Target, a DUF7683 domain-containing protein: MKIIRVLEVWEKGMEGGFVGTLPLSNELPLDFLYSLFAAEQDKPDPEMKLSYLLDEARLEALQPFVEQAVDFSQFDYILSAHGVPDYE

Starting design, a 92-residue minibinder: SNLSRRLLFRLIDEINDFIDYLKDNPEDFDEMMDEVIDFIEFALEKAADIAGLSRNLVEELIDEFKGLDADGVIDGLEGLIDFFREFWREMQ

Computed backbone of the complex, before any changes:
Amino acid sequence: MKIIRVLEVWEKGMEGGFVGTLPLSNELPLDFLYSLFAAEQDKPDPEMKLSYLLDEARLEALQPFVEQAVDFSQFDYILSAHGVPDYE
Amino acid sequence: SNLSRRLLFRLIDEINDFIDYLKDNPEDFDEMMDEVIDFIEFALEKAADIAGLSRNLVEELIDEFKGLDADGVIDGLEGLIDFFREFWREMQ
């Protein structure tokens, strides 16, 4: 199994639905990602396997690793890790 | 919370995708067992974070999956999805 990293795109609001995913570049360093969420590591997640709701600053920090445009005013973004089969 | 609801929704979809993968590749199950256990551990770690499952329960569920054949794993994952759907319903 390999882990791929995405931003989940959600409509805002209590009834906001899932819109889709934006792939994050494989060049995103794990230590950079962990440090970006250091305040959320009261229960350590050293491989960043859990999901994290993004604020605007963190979305901006991740923008260099996303090819698509983002719009924090219109959507909520969740950093997520997905386990996919490793066929190799 | 709205975050937990969103995360459970996506976890259920991820497990469903893995079930579809297993159903589409039945002849190589023994060769895929390490992948299957890795996925189950990954999914249950997420579930524990979202739903507050104890570590002991997570470890017991992982151990139960290790003794199963392909049909047993698929049935177990479908049962886990049903559990998460019931739990998601209680988050209203």

The site spans several target strands and their adjoining loops. Binder helix 1 runs from target L53 and I78, past W10 and E8, to P85 and Y87, while helix 2 covers target M1, K49 and A81 through G83. Every structure and outcome here is computed, and none has been measured.

Q: Does E14->D leave binding unchanged?

A: Yes, predicted binding is about the same, so the starting design remains the baseline. In helix 1, binder E14 rests against target H82 and hydrogen bonds to the G83 backbone. The shorter aspartate bonds to H82 instead, apparently an even trade, although binder Y21 loses touch with target Y87.

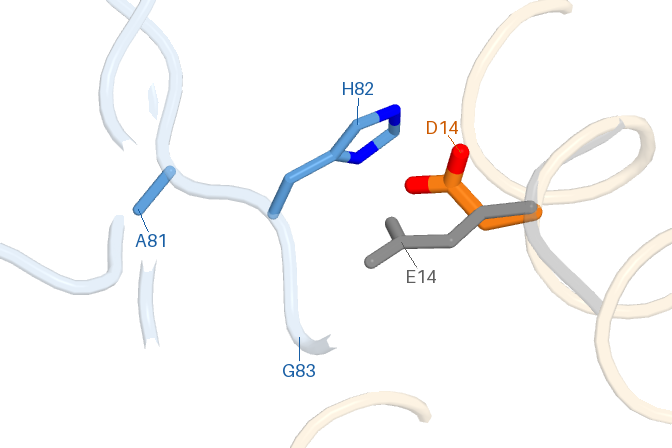
E14->D, with the old side chain gray, the new one orange, and target A81, H82 and G83 blue. Each close-up shows one of several predicted models, with close polar atoms joined by dashes; the discussion ignores those that don't recur across predictions.

Q: Does the Y21->W variant bind better or worse than the baseline?

A: Better; predicted binding improves, and this becomes the baseline. Late in helix 1, tryptophan keeps tyrosine's packing against target P85 and Y87 and adds a hydrogen bond to Y87. Binder M32 also reaches Y87, so a firmer hold on the target's tail may explain the gain.

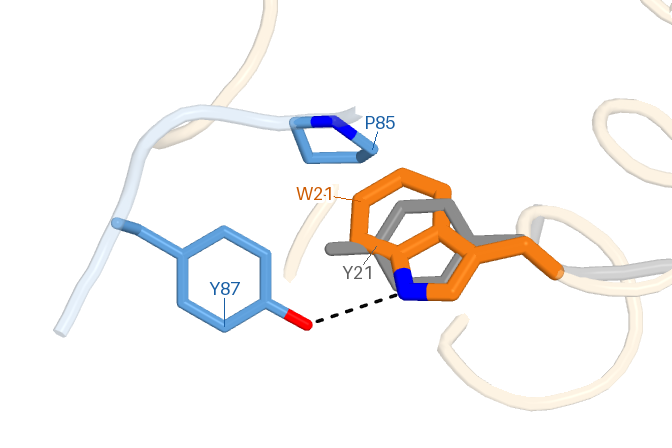
Y21->W beside target P85 and Y87.

Q: Would dropping R5->K/E14->L from the panel mean missing a better binder?

A: No, drop it; predicted binding declines sharply, with no reliable placement on the target. In the baseline, binder R5 hydrogen bonds to the backbone of target M14 and G16, and binder E14 to that of G83. Lysine has fewer donor groups and leucine's side chain cannot hydrogen bond, so either substitution could be responsible.

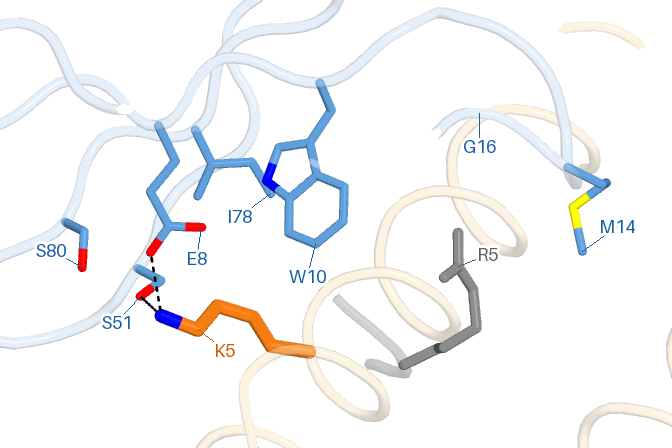
R5->K, with target residues including W10, M14 and G16.

Q: Is binding unaffected by F42->Y?

A: No, predicted binding falls steeply, and the baseline stays. From helix 2, binder F42 nestles among target M1, I3, K49, A81, H82 and G83. The variant's position is uncertain, but this enclosed spot probably lacks room or a partner for the added hydroxyl.

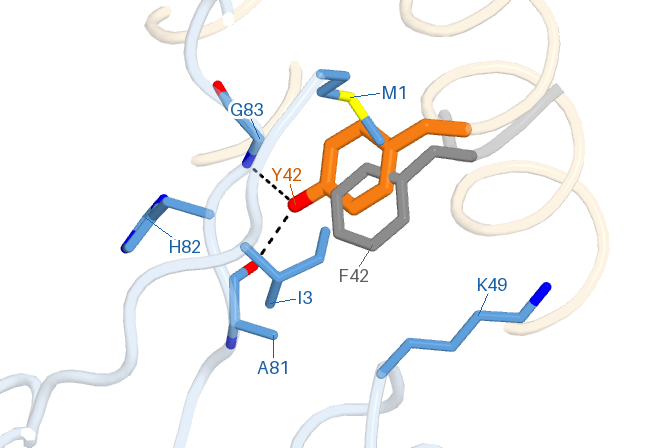
F42->Y among target M1, I3, K49, A81, H82 and G83.

Q: I'm deciding whether to order R5->L/R10->E. Does it bind better or worse than the baseline?

A: Far worse in the prediction, which finds no convincing complex. Leucine cannot make binder R5's bonds to the target backbone. Binder R10 lies against target W10 and F18 and forms a salt bridge with E8, which glutamate would likely repel. The trial does not separate these costs.

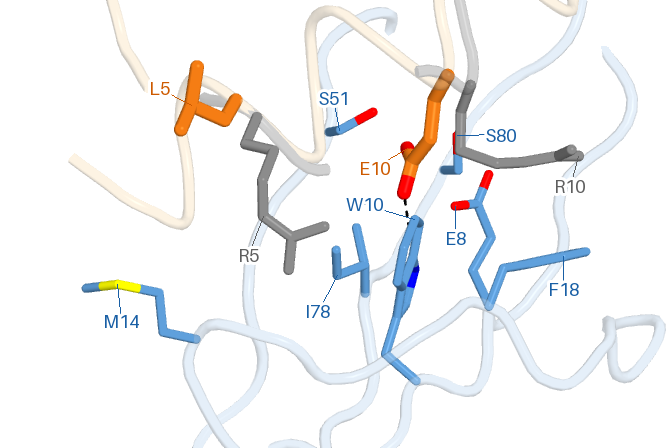
R5->L/R10->E, with target residues including E8, W10, M14 and F18.

Q: I'm tempted to drop L3->F. Would I miss a better binder?

A: Yes, keep it as the new baseline; it is predicted to bind better. Early in helix 1, leucine touches target L53 and I78. Phenylalanine keeps both and extends to S51 and Y52, suggesting that the broader ring covers more of this largely hydrophobic patch.

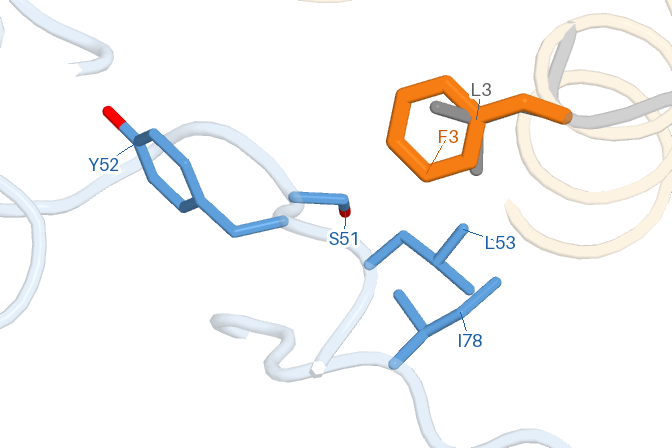
L3->F beside target S51, Y52, L53 and I78.

Q: Does M32->Q/K46->R leave binding unchanged?

A: No, modelled binding goes far down, leaving no dependable pose, and neither substitution is kept. Binder M32 normally contacts target Y87, and binder K46 hydrogen bonds to the target A81 backbone. Glutamine's polarity or arginine's bulkier tip could unsettle helix 2.

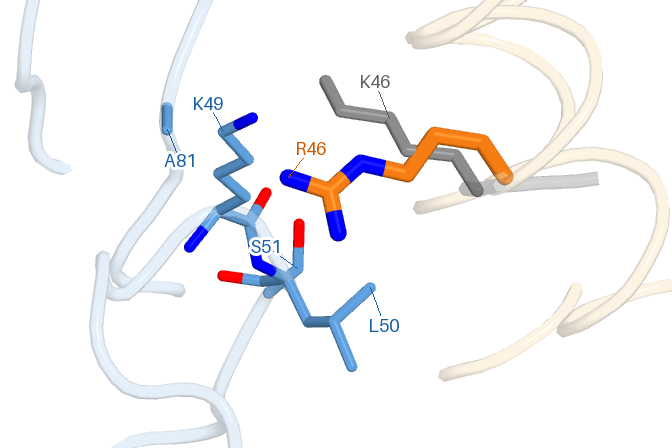
K46->R overlaid on the baseline pose, near target K49, L50, S51 and A81.

Q: Is L7->A/F18->Y a better or worse binder than the baseline?

A: Better by prediction, and both helix 1 substitutions carry forward. Alanine gives up leucine's contact with target S51, while tyrosine sits against target P85 as phenylalanine does. Elsewhere, binder R6 gains a bond to the target G13 backbone and binder F39 reaches target G83, though binder M32 leaves target Y87. The local contacts do not explain the gain, and neither substitution can be credited alone.

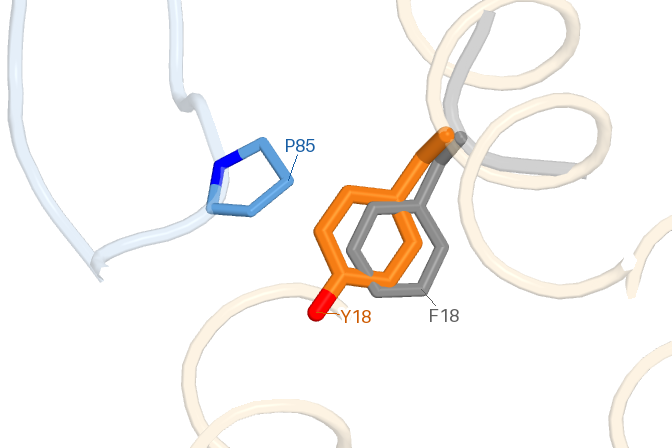
F18->Y beside target P85.

Q: Would skipping W21->E/E35->D mean missing a better binder?

A: Yes; computed binding improves, and the pair joins the baseline. Binder E21 still touches target P85 and bonds to Y87 through its own backbone. In helix 2, D35 keeps glutamate's hold on target M1 and replaces a close approach to the negative charge of target D86 with a bond to its backbone. Binder Y18 also gains target V84, and binder M32 gains P85 and Y87. Reduced repulsion plausibly helps, though this trial does not isolate it.

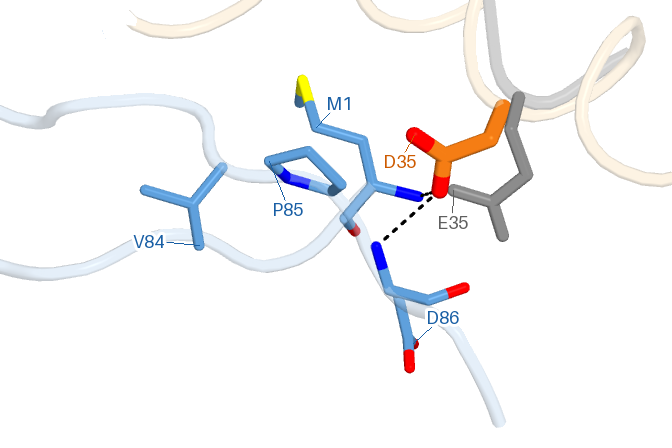
E35->D near target M1, V84, P85 and D86.

Q: Does the reversion F3->L leave binding unchanged?

A: Yes, it is about the same in the model, and F3 stays. Leucine holds target S51 and I78 but loses Y52 and L53, while binder F42 picks up target I3. The ring's earlier advantage seems to depend on the rest of the interface.

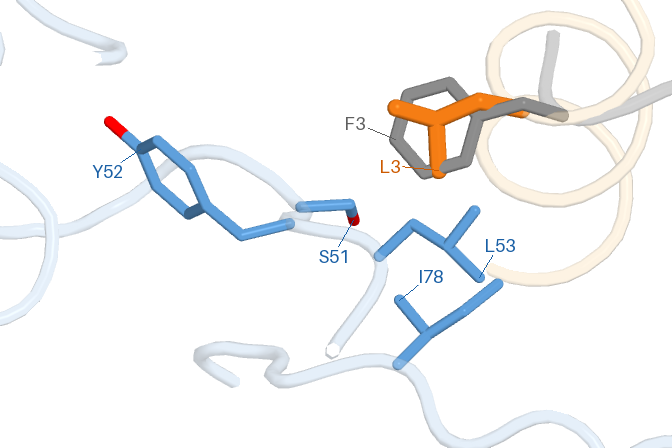
F3->L beside target S51, Y52, L53 and I78.

Q: If I order R10->K/D35->R, should I expect better or worse binding?

A: Much worse; predicted binding drops and no trustworthy pose emerges. Lysine keeps binder R10's charge but lacks the flat guanidinium group that may suit target W10 and E8. Arginine puts a long, positive side chain where binder D35 bonds to the backbone of target M1 and D86. Either could hurt, and neither is kept.

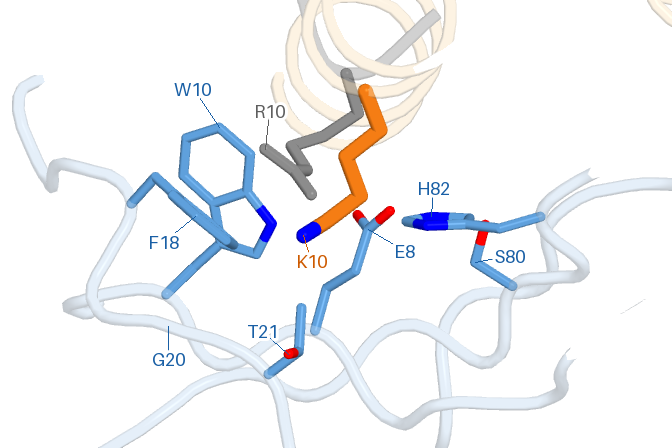
R10->K overlaid on the baseline pose, with target residues including E8, W10 and F18.

Q: Would leaving out D35->M/K46->N cost me a better binder?

A: No, leave it out; expected binding declines greatly, and the docking becomes uncertain. Methionine cannot reproduce binder D35's hydrogen bonds, and asparagine may be too short to reach target A81 as binder K46 does. Helix 2 may thus lose polar anchors toward both ends.

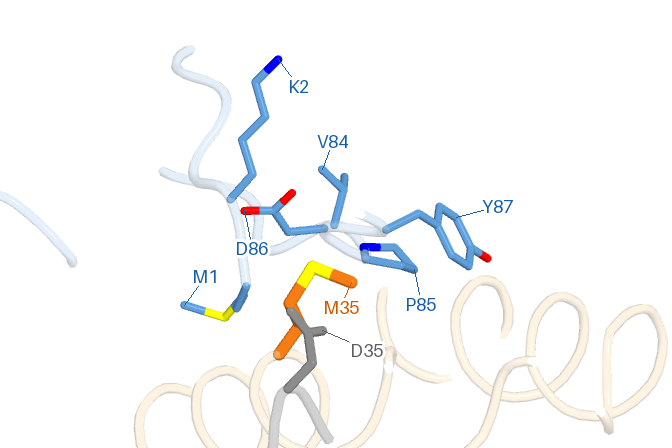
D35->M overlaid on the baseline pose, with target residues including M1, K2 and D86.

Q: Does D35->K alone leave binding unchanged?

A: No, predicted binding goes down heavily, so D35 stays. Lysine still bonds to the target D86 backbone but loses M1 entirely. Binder Y18, M32 and F39 also lose target V84, P85 and G83, respectively. A positive charge might look attractive near acidic D86, but accepting a hydrogen bond from M1, at the target chain's amino end, seems to matter more.

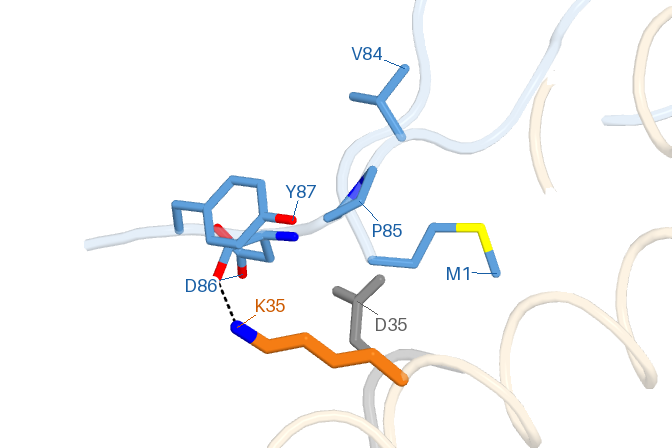
D35->K near target M1, V84, P85, D86 and Y87.

Q: Does F3->E/D35->E bind better or worse than the baseline?

A: Far worse, as modelled, and it is set aside. Binder E3 retains only target L53, losing S51, Y52 and I78. Binder E35 preserves aspartate's contacts, although binder M32 slips off target P85. Placing a charge on the hydrophobic patch is the likelier cause, but the two effects are not separated.

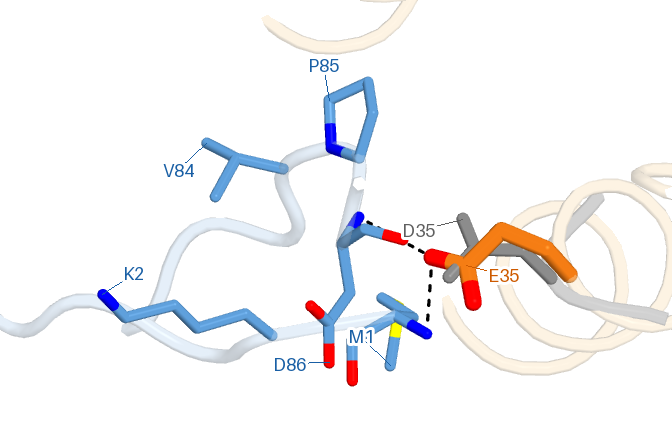
D35->E near target M1, K2, V84, P85 and D86.

Q: I'm tempted to cut R6->K/D35->E from the panel. Would I lose a better binder?

A: No, cut it; predicted binding declines. In helix 1, R6 touches target W10 and I78, bonds to the E11 and G13 backbone, and forms a salt bridge with D76. Lysine keeps only W10, and binder R5 loses its bond to target M14. Binder E35 also brings its charge close to target D86 again, so both substitutions may contribute.

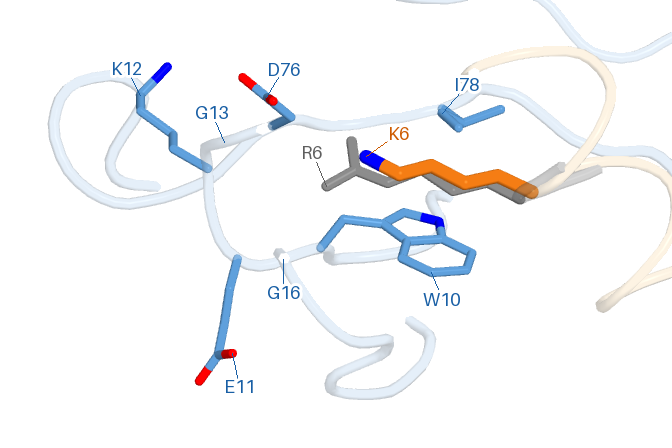
R6->K, with target residues including W10, E11, G13, D76 and I78.

Q: Does binding stay the same with E21->K?

A: Yes, it is predicted to be about the same, and E21 stays. Both residues lean on target P85 and bond to Y87 through their own backbone. Neither contact requires a particular charge, which probably explains why the reversal is tolerated.

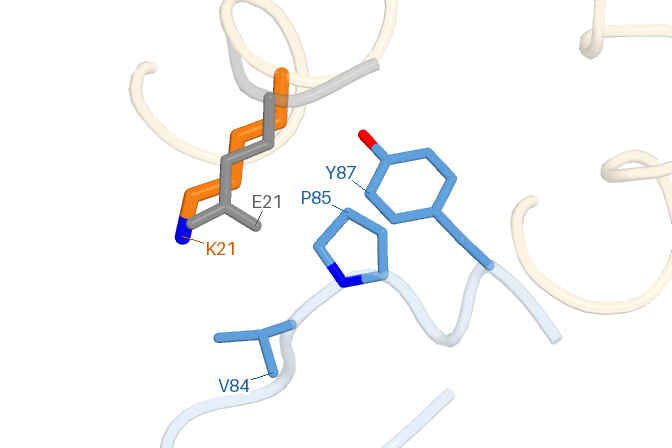
E21->K beside target V84, P85 and Y87.

Q: I'm considering ordering R6->W/E21->T. Is it better or worse than the baseline?

A: Worse; predicted binding drops by a wide margin, and the baseline stands. Threonine preserves the contacts of binder E21, whereas tryptophan keeps only target W10 among the partners of binder R6. Binder F3, R5 and F9 also lose target Y52, M14 and W10, respectively. New contacts, including a salt bridge from binder E45 to target K49, do not compensate. Losing the arginine network is the probable cause, though it is not tested alone.

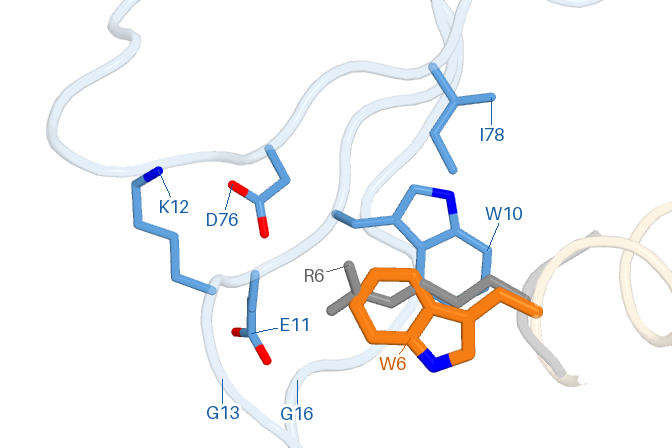
R6->W, with target residues including W10, E11, G13, D76 and I78.

The best design overall carries L3->F/L7->A/F18->Y/Y21->E/E35->D. Its interface is confidently modelled, and it is predicted to bind far better than the start.

Final sequence: SNFSRRALFRLIDEINDYIDELKDNPEDFDEMMDDVIDFIEFALEKAADIAGLSRNLVEELIDEFKGLDADGVIDGLEGLIDFFREFWREMQ

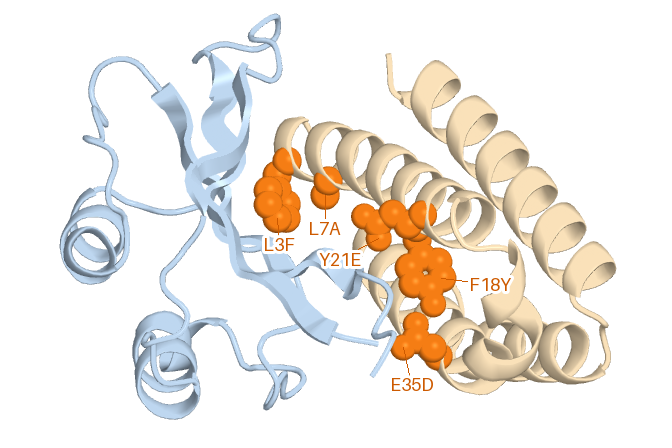
The final complex, with the target pale blue, the binder pale orange, and side chains that differ from the start as orange spheres.

Against this target, the predictions favor arginines at binder positions 6 and 10, both lying against target W10 and pairing with D76 and E8, respectively. That evidence comes from paired substitutions, as does the case for retaining binder R5 and K46, which bond to the target backbone. On helix 2, single substitutions support phenylalanine at 42, fitted between target M1, K49 and H82, and an acid at 35, apparently best as aspartate, bonding to the backbone of target M1 and D86.

Binder position 3 suits a hydrophobic side chain, either phenylalanine or leucine. Position 14 accepts either acid, 21 accepts either charge, and alanine at 7 with tyrosine at 18 is favored as a pair. The predictions argue against a hydroxyl on the ring at 42 or a positive charge at 35 and, less directly, against an acid at 3 or replacing R6 or R10.